Antibody Fv variants against a bacterial acylphosphatase

The target is a bacterial acylphosphatase with the sequence: MAVKSYKAVIKGIVQGVNFRNFTKLEADRIGIKGYVRNTADGHVEAFLEGEEDLIREIVSIVHTGPLHSTVNEVKLYEQKNLSNFKDFKVIR

The starting Fv, numbered sequentially along each chain, is: VH: EVTLKESGPALVKPTQTLTLTCTFSGFSLSTSRVGAGWIRQPPGKALEWLANINEYDNKVYNPSLKNRLTISKDTSKNQVVLTMTNMDPVDTATYYCARVFSLAFAVWGQGTMVTVSS VL: DIQMTQSPSSLSASVGDRVTITCLASEDVYFNLAWYQQKPGKAPKLLIYAADRLQSGVPSRFSGSGSGTDYTLTISSLQPEDFATYYCQQVNYYPRTFGGGTKVEIK

Folding the sequences together gives this model.
């Protein structure tokens, strides 16, 4: 499987519920690189870089979400170029 | 092997509240990344999703059934309970509980037929 | 809400036929798509999850494919036990929504 890069926009009750730290813990566990941040319009945005199977896994995990969250949808946007992230970070 | 069994009344009168219990065997509802859901199927018709509850007790309901549904679980009994208020003859259906895996319903109970009539 | 349109609504086929069932979503579901088999009087059984992943214990003649809004279930060589109704379901959005079903009948 080729290495791919995706932007994920995660909508629902996803801010103020420890979503970013949840995402980082899971990304580190499975080996996904990138970052996650809250957006001004109330969503969570994650950049996910890794093998396609691992990206499918992290996307399934974020659909579950942490305690007190509700994930109504996840939209994925494949990026044309790799960013070559070295780790996974929470960004403010 | 994981099995699920629905239990509850076969016959309910209009306006009554339906309570269905789903008992899990061979699996713990507190296991991470797994959860449960309820689905119904009117006779001869397609499947309709009702509600999900995950391992963290996050609950999501079909909005078409506005405020009629309550889902809960008792992890000590490995049970998931669905309550549906104000039953109407159009709610006559087979009701299924199922275990969620990779977002899909991987294991289903046998279903229980609920008839709503006077 | 995401509408799932299955085609055909029914079909007649013979044992040994290749059967293809399609599922069209009203928006991209990003491979979060499941296929179920249901025989009369029985609960549905999961066949395919994540668009193309075969559930444990399901025969390899079943396969899933597709992306975006367009997904396909294929039965490579229809067997007598495969005469059933098939449903797709998207699991990317709440509410979860099913297709209307495809009934596969004996020709």
């Amino acid at each position: 499987m080729a290495v791919k890069s995706y932007k994920a926009v995660i909508k629902g009750i996803v801010q103020g519920v420890n979503f970013r730290n949840f995402t980082k813990l899971e990304a580190d566990r499975i080996g996904i690189k990138g970052y996650v941040r809250n957006t001004a319009d109330g969503h969570v945005e994650a950049f996910l870089e890794g093998e396609e199977d691992l990206i499918r896994e992290i996307v399934s995990i974020v659909h579950t979400g942490p305690l007190h969250s509700t994930v109504n949808e996840v939209k994925l946007y494949e990026q044309k170029n790799l960013s070559n992230f070295k780790d996974f970070k929470v960004i403010r | 092997e994981v099995t699920l069994k629905e239990s509850g009344p076969a016959l309910v009168k209009p306006t009554q509240t339906l309570t269905l219990t789903c008992t899990f065997s061979g699996f713990s509802l507190s296991t991470s990344r797994v959860g449960a859901g309820w689905i119904r199927q009117p006779p001869g018709k397609a499947l309709e999703w009702l509600a999900n509850i995950n391992e963290y007790d996050n609950k999501v309901y079909n909005p078409s059934l506005k405020n009629r549904l309550t889902i809960s679980k008792d992890t000590s009994k490995n049970q998931v309970v669905l309550t549906m208020t104000n039953m109407d003859p159009v709610d006559t259906a087979t009701y299924y509980c199922a275990r969620v895996f990779s977002l899909a319903f991987a294991v289903w109970g046998q279903g229980t037929m609920v008839t709503v009539s006077s | 809400d995401i509408q799932m349109t299955q085609s055909p609504s029914s079909l007649s086929a013979s044992v040994g036929d290749r059967v293809t069932i399609t599922c069209l979503a009203s928006e991209d579901v990003y491979f979060n798509l499941a296929w179920y088999q249901q025989k009369p009087g029985k609960a549905p059984k999961l066949l395919i999850y994540a668009a193309d992943r075969l559930q444990s214990g399901v025969p390899s003649r079943f396969s899933g494919s597709g992306s975006g809004t367009d997904y396909t279930l294929t039965i490579s060589s229809l067997q007598p036990e495969d005469f059933a109704t098939y449903y797709c379901q998207q699991v990317n959005y709440y509410p979860r929504t099913f297709g209307g079903g495809t009934k596969v009948e004996i020709k």

All structures and binding outcomes described here come from prediction, and none has been measured.

Round 1 tries heavy-chain N54F in CDR-H2, which is predicted to be neutral. Heavy-chain Asn54 hydrogen bonds to the backbone of target Thr64, whereas the phenylalanine rests against that residue, and heavy-chain Leu103 picks up a contact with target Ser60. The added packing may roughly repay the lost hydrogen bond. The starting design remains the best design so far.

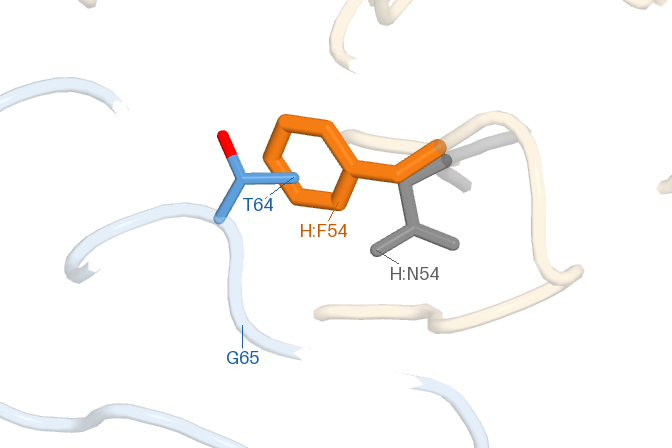
Heavy-chain N54F beside target Thr64 and Gly65, with the old side chain in gray, the new one in orange and target residues in blue. Throughout, dashed lines are the polar contacts of just the one model drawn; a bond that most other predictions lack is treated as absent in the text.

Round 2 makes light-chain F31G in CDR-L1, and the result is a large predicted loss. The ring of light-chain Phe31 lies against Arg56 on a target helix, while the glycine variant cannot be placed on the target with confidence. Glycine removes the packing surface and makes the backbone more flexible, and either effect could be responsible. The substitution is dropped.

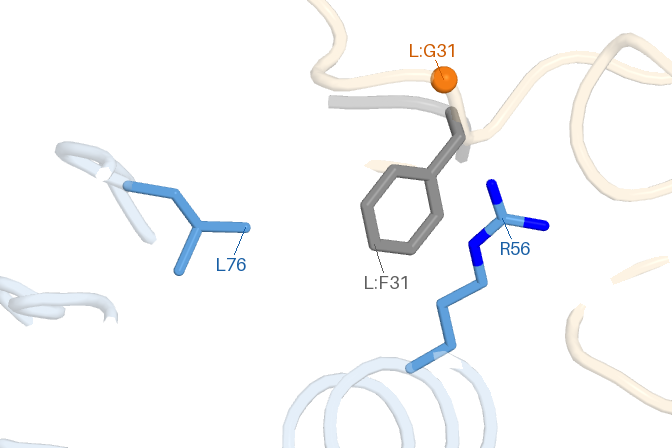
Light-chain F31G with target Arg56 and Leu76.

In round 3, light-chain N32F, also in CDR-L1, is expected to enhance affinity. Light-chain Asn32 hydrogen bonds to target His63. Phenylalanine gives up that bond and instead sits against both Val59 and His63 of the target, which suggests that this face of the helix is better served by nonpolar cover than by a small amide. The variant becomes the best design so far.

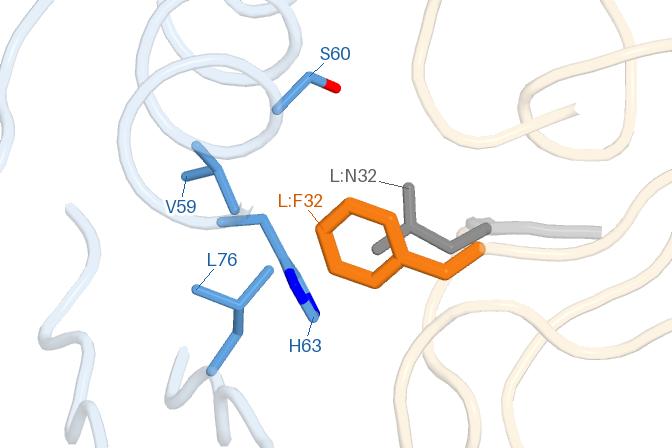
Light-chain N32F among target Val59, Ser60, His63 and Leu76.

Round 4 introduces light-chain D52F in CDR-L2, which ranks far worse than the best design so far. Light-chain Asp52 forms a salt bridge with target Arg56, and with phenylalanine in its place the prediction yields no reliable binding arrangement. The arginine probably needs a negative partner here, particularly as the positively charged light-chain Arg53 is also near it. The aspartate stays.

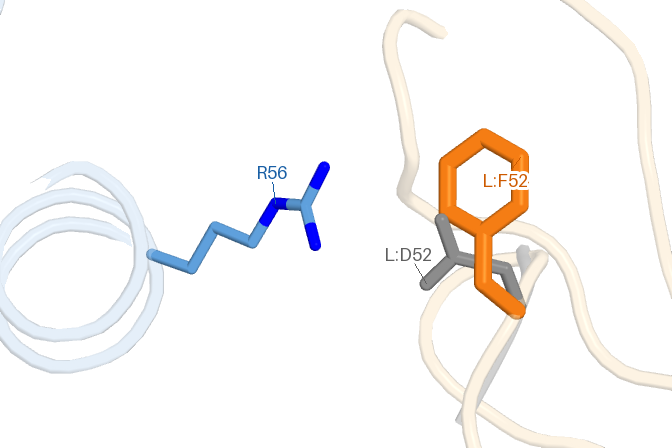
Light-chain D52F next to target Arg56.

Light-chain Y30E, the CDR-L1 substitution of round 5, is expected to reduce affinity. Light-chain Tyr30 lies across Lys75 and Leu76 on a target strand, while glutamate keeps only the contact with the leucine. An acid might seem a natural partner for the lysine, but no salt bridge appears in the model. A broad ring seems to cover this strand better, and the tyrosine is kept.

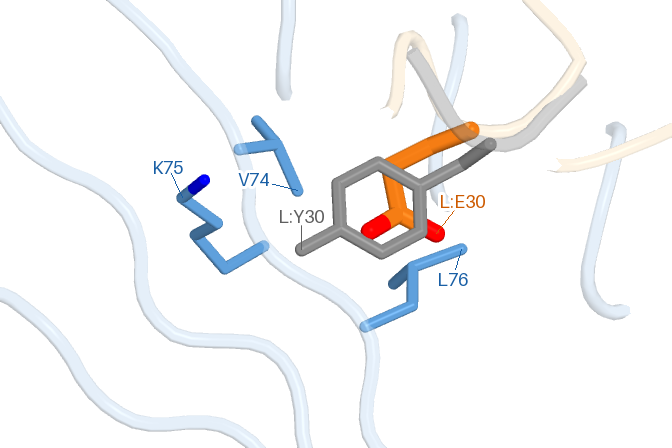
Light-chain Y30E alongside target Val74, Lys75 and Leu76.

Round 6 combines heavy-chain L103I/light-chain Y30L, and the pair ranks worse. In CDR-H3, heavy-chain Ile103 keeps the leucine's contact with target His63 and adds target Ser60. Light-chain Leu30 touches target Leu76 but no longer reaches Lys75, much as glutamate did. Losing the aromatic ring is a plausible cause, although the branched isoleucine could also contribute and is not tested alone. Neither substitution is carried forward.

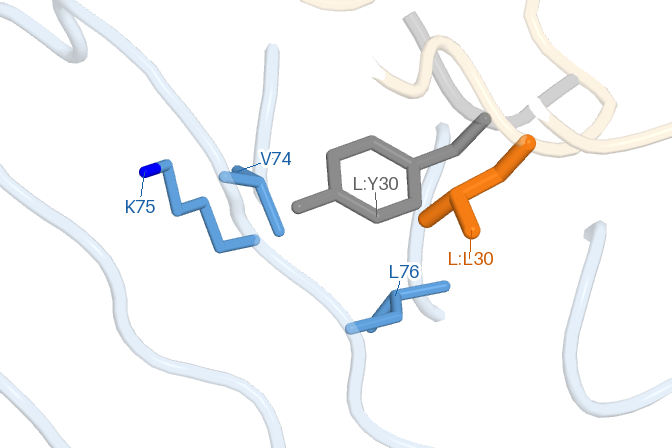
Light-chain Y30L with target Val74, Lys75 and Leu76.

Round 7 tests light-chain E27D in CDR-L1, which is predicted to be tolerated but to bring no gain. Light-chain Glu27 only grazes target Lys75, and the shorter aspartate forms a salt bridge with it. The new contact does not show in the ranking, perhaps because an ion pair at the edge of an interface competes with water. The best design so far is unchanged.

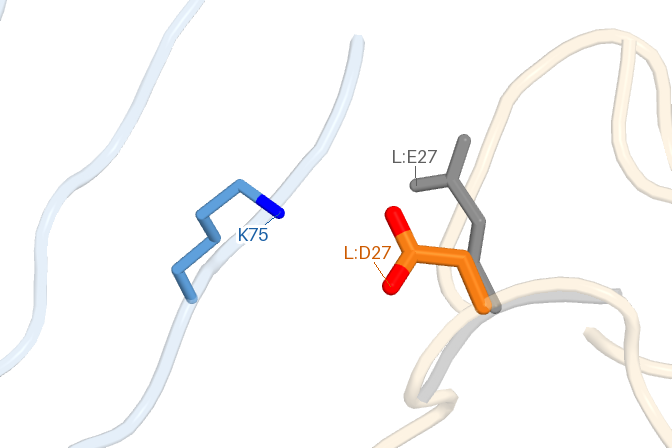
Light-chain E27D near target Lys75.

In round 8, heavy-chain S102G/L103G in CDR-H3 is predicted to be severely damaging. Heavy-chain Ser102 has only a glancing contact with target Ser60, while heavy-chain Leu103 leans on target His63. The double glycine variant has no dependable modelled position on the target. Removal of the leucine side chain, a looser loop or both may account for this, and the pair is discarded.

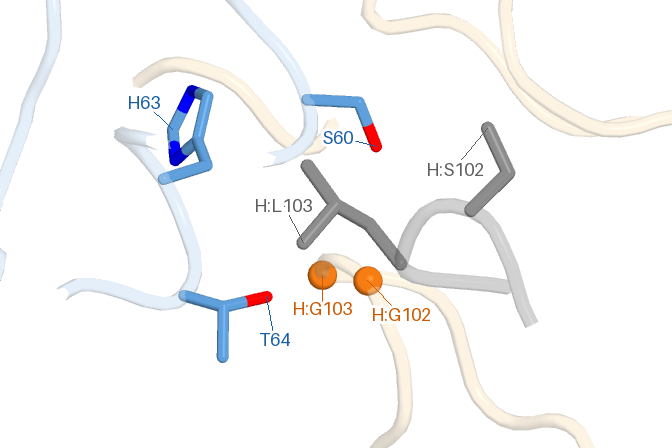
Heavy-chain S102G/L103G facing target Ser60, His63 and Thr64.

Round 9 pairs heavy-chain S102R/light-chain Y94I, for a predicted gain. Where the serine hardly met the target, heavy-chain Arg102 forms a salt bridge with target Asp53 and lies against target Glu57, a good chemical match for this acidic stretch of helix. In CDR-L3, light-chain Ile94 keeps the tyrosine's backbone-to-backbone hydrogen bond with target Asn72, and its packing shifts from target Val71 to Asn72.

CDR-H2 also engages further: heavy-chain Asn54 bonds to the backbone of target Gly65, and heavy-chain Asn58 adds packing with target Pro66 and a hydrogen bond to target Ser69. The credit cannot be divided between the two substitutions, and both enter the best design so far.

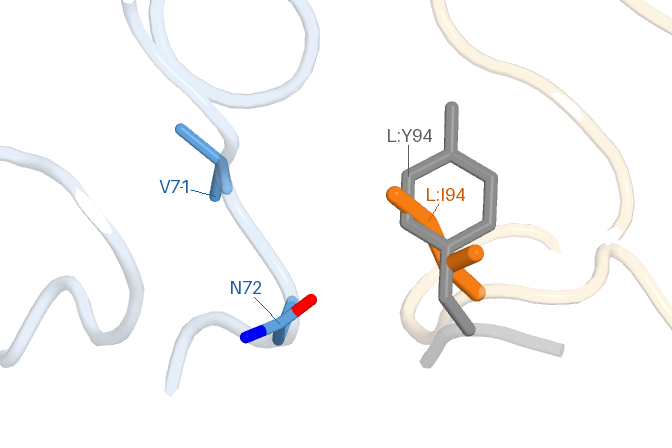
Light-chain Y94I beside target Val71 and Asn72.

Round 10 makes heavy-chain R102Q, which ranks about the same. Glutamine gives up the arginine's salt bridge to target Asp53 and its contact with Glu57, settling against target Ser60 instead. The charge pairing therefore seems dispensable, which cautions against attributing the previous round's gain to that salt bridge. Arginine is retained.

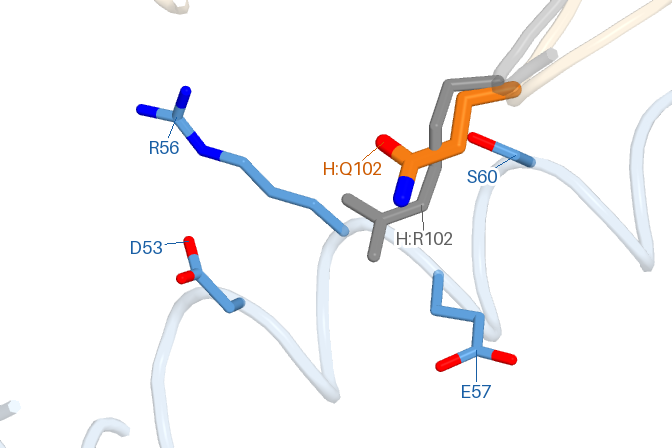
Heavy-chain R102Q with target Asp53, Arg56, Glu57 and Ser60.

Heavy-chain N58M, tried in CDR-H2 in round 11, is predicted to be strongly deleterious. Heavy-chain Asn58 fits against the target loop at Gly65, Pro66 and Leu67, hydrogen bonding to the backbone of target Thr64, Pro66, His68 and Ser69 and to the Ser69 side chain. Methionine touches target Pro66, Leu67 and His68 but makes none of those bonds, and light-chain Ile94 loses its backbone bond to target Asn72. Nonpolar contact apparently cannot replace this polar network, so the asparagine stays.

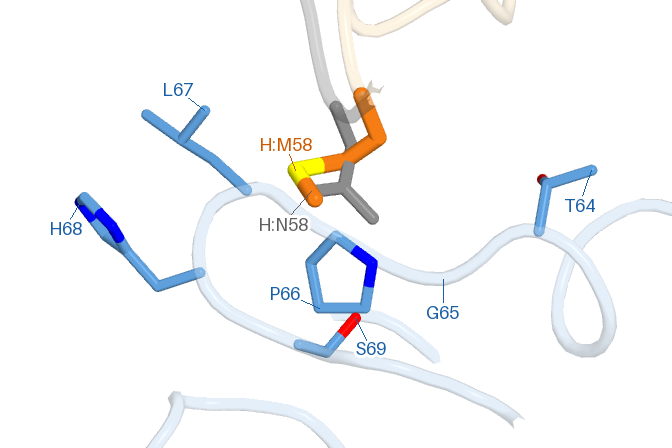
Heavy-chain N58M against the target segment from Thr64 to Ser69.

Round 12 tries heavy-chain R102W, and predicted affinity is essentially unchanged. Tryptophan trades the salt bridge with target Asp53 for a spread of contact over target Arg56, Glu57 and Ser60. Nearby, light-chain Phe32 takes over target Ser60 from heavy-chain Leu103 and leaves target Leu76, while heavy-chain Asn54 gains a bond to the backbone of target Thr64. Quite different side chains seem to serve equally at heavy-chain position 102, and the best design so far keeps arginine.

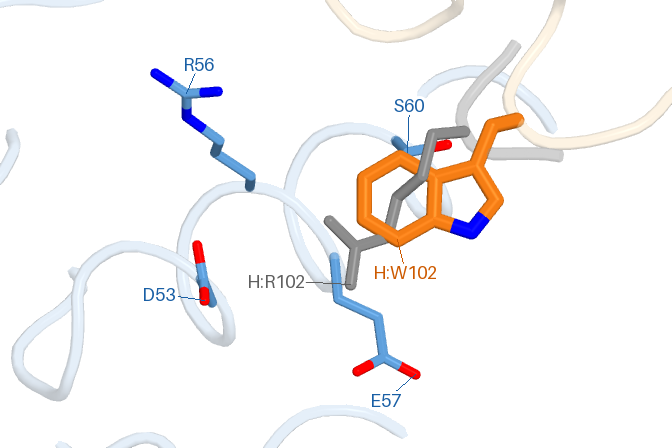
Heavy-chain R102W alongside target Asp53, Arg56, Glu57 and Ser60.

In round 13, heavy-chain N58Q is expected to reduce affinity sharply. Of the asparagine's network, glutamine preserves only the bond to the backbone of target Ser69. The amide is the same but the side chain is a methylene longer, so the site appears to select for reach as well as polarity.

Elsewhere, heavy-chain Arg33 loses a salt bridge with target Glu26, and light-chain Ile94 its backbone bond to target Asn72. New contacts, including a salt bridge from light-chain Arg53 to target Glu52, do not make up the difference, and the substitution is dropped.

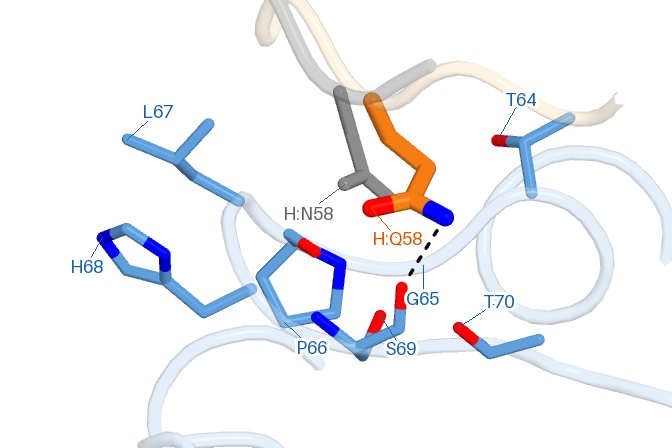
Heavy-chain N58Q with the target segment from Thr64 to Thr70.

Round 14 tests heavy-chain L103T, a predicted loss. Heavy-chain Leu103 now spans target Ser60 and His63, whereas threonine reaches only the histidine. CDR-H2 contacts shift too: heavy-chain Asn54 exchanges its bonds to target Thr64 and the Gly65 backbone for one to the Thr64 backbone, and heavy-chain Tyr56 meets target Pro66 and Leu67. The smaller, more polar threonine probably covers the helix less well. Leucine is kept.

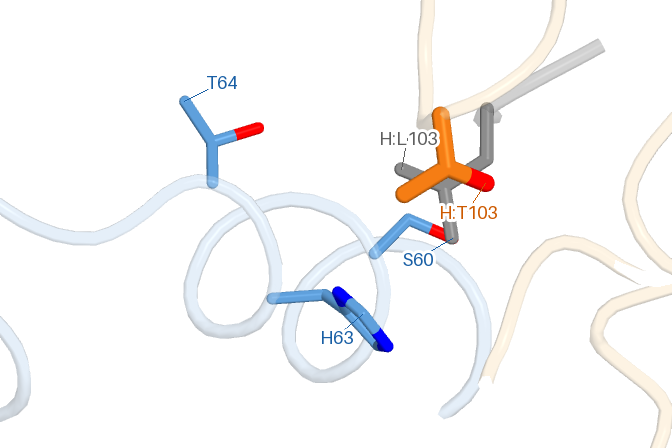
Heavy-chain L103T near target Ser60, His63 and Thr64.

Round 15 introduces light-chain N92H in CDR-L3, which is predicted to be advantageous. Like the asparagine, histidine hydrogen bonds to target His63 and the backbone of target Val74, and its ring also presses against that valine. Adding surface while preserving the polar contacts is the likely benefit.

Around it, light-chain Phe32 moves from target Leu76 to Ser60, light-chain Tyr30 leaves target Lys75, and heavy-chain Asn58 loses its bond to the backbone of target His68, so those lost contacts do not appear essential. The substitution joins the best design so far.

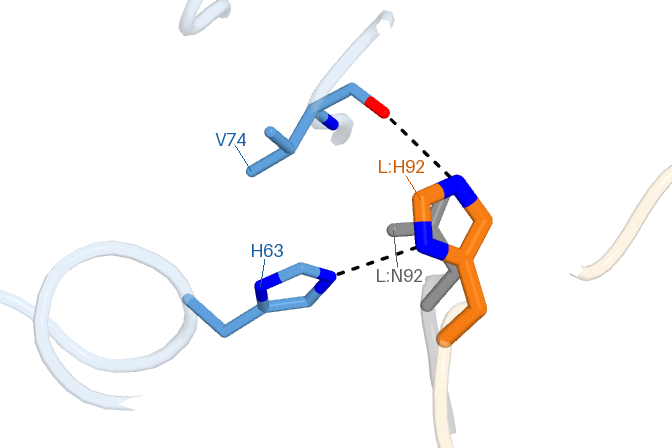
Light-chain N92H beside target His63 and Val74.

Round 16 combines heavy-chain N54K/R102W, and the variant ranks far worse. Heavy-chain Asn54 bonds to target Thr64 and the Gly65 backbone; lysine still touches the threonine but bonds to the backbone of target His63 instead. Tryptophan lies over target Arg56, Glu57 and Ser60, without the salt bridges that heavy-chain Arg102 now makes to target Asp53 and Glu57. Heavy-chain Tyr56 also leaves target Phe22 and Glu26 for Leu67, and heavy-chain Asn58 loses its bond to the backbone of target Pro66.

Because R102W alone was neutral in an earlier background, the lysine is the likelier cause, perhaps by disturbing CDR-H2, but this round does not isolate it. Neither substitution is kept.

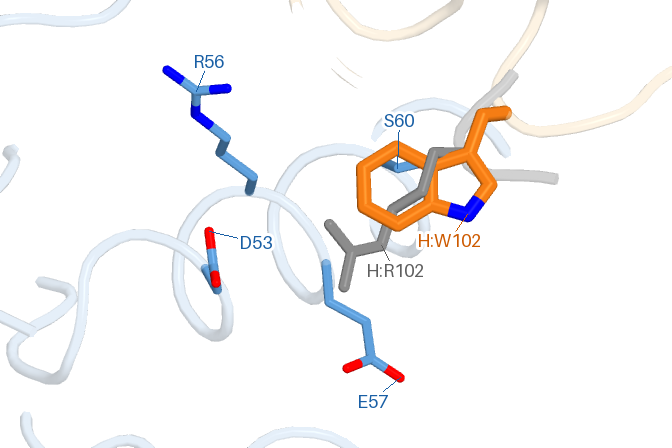
Heavy-chain R102W with target Asp53, Arg56, Glu57 and Ser60.

In round 17, light-chain F31W is predicted to be beneficial. Light-chain Phe31 contacts target Arg56 and Leu76, and the larger indole keeps both while extending to target Tyr6 and Val59. Light-chain Tyr30 gains a hydrogen bond to the backbone of target Leu76, and light-chain Phe32 loses touch with target Ser60. Tryptophan seems to fill the space between helix and strands more completely, consistent with the large loss for glycine here. It is carried forward.

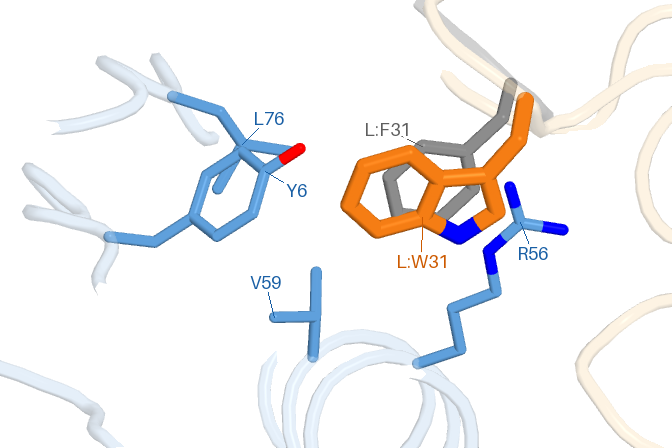
Light-chain F31W among target Tyr6, Arg56, Val59 and Leu76.

The best design overall carries heavy-chain S102R and light-chain F31W/N32F/N92H/Y94I. It ranks far better than the start, and its interface is predicted with confidence. Its sequence is: VH: EVTLKESGPALVKPTQTLTLTCTFSGFSLSTSRVGAGWIRQPPGKALEWLANINEYDNKVYNPSLKNRLTISKDTSKNQVVLTMTNMDPVDTATYYCARVFRLAFAVWGQGTMVTVSS VL: DIQMTQSPSSLSASVGDRVTITCLASEDVYWFLAWYQQKPGKAPKLLIYAADRLQSGVPSRFSGSGSGTDYTLTISSLQPEDFATYYCQQVHYIPRTFGGGTKVEIK

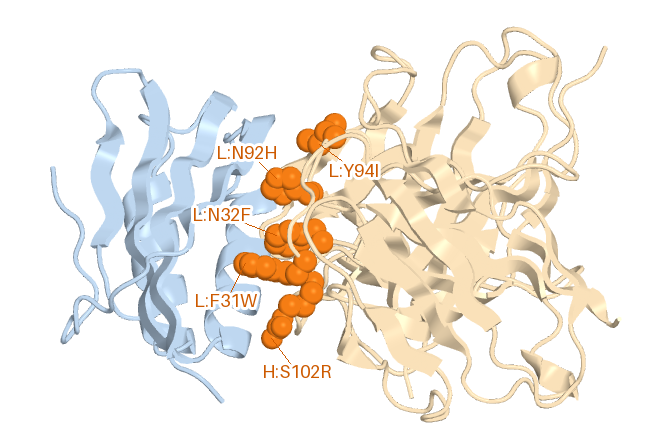
The whole final complex, with the target in pale blue, the Fv in pale orange and side chains that differ from the start as orange spheres.

Against this target, the predictions favor aromatic and nonpolar cover over the helix face bearing Arg56, Val59 and His63 and the neighboring strand at Leu76. The preferred residues are tyrosine, tryptophan and phenylalanine at light-chain positions 30, 31 and 32, and leucine at heavy-chain position 103. They also favor well-fitted polar groups: heavy-chain Asn58 for the backbone of the target loop around Pro66, light-chain Asp52 opposite target Arg56, and light-chain His92 linking target His63 and Val74.

There is more freedom at heavy-chain position 102, where arginine, glutamine and tryptophan rank alike, and at light-chain position 27, which takes either acid. Heavy-chain position 54 accepts asparagine or phenylalanine, though lysine is suspect. The predictions disfavor glycine at light-chain position 31 or across heavy-chain positions 102 and 103, smaller or more polar replacements for light-chain Tyr30 and heavy-chain Leu103, an aromatic ring in place of light-chain Asp52, and longer side chains at heavy-chain position 58, even one as similar as glutamine.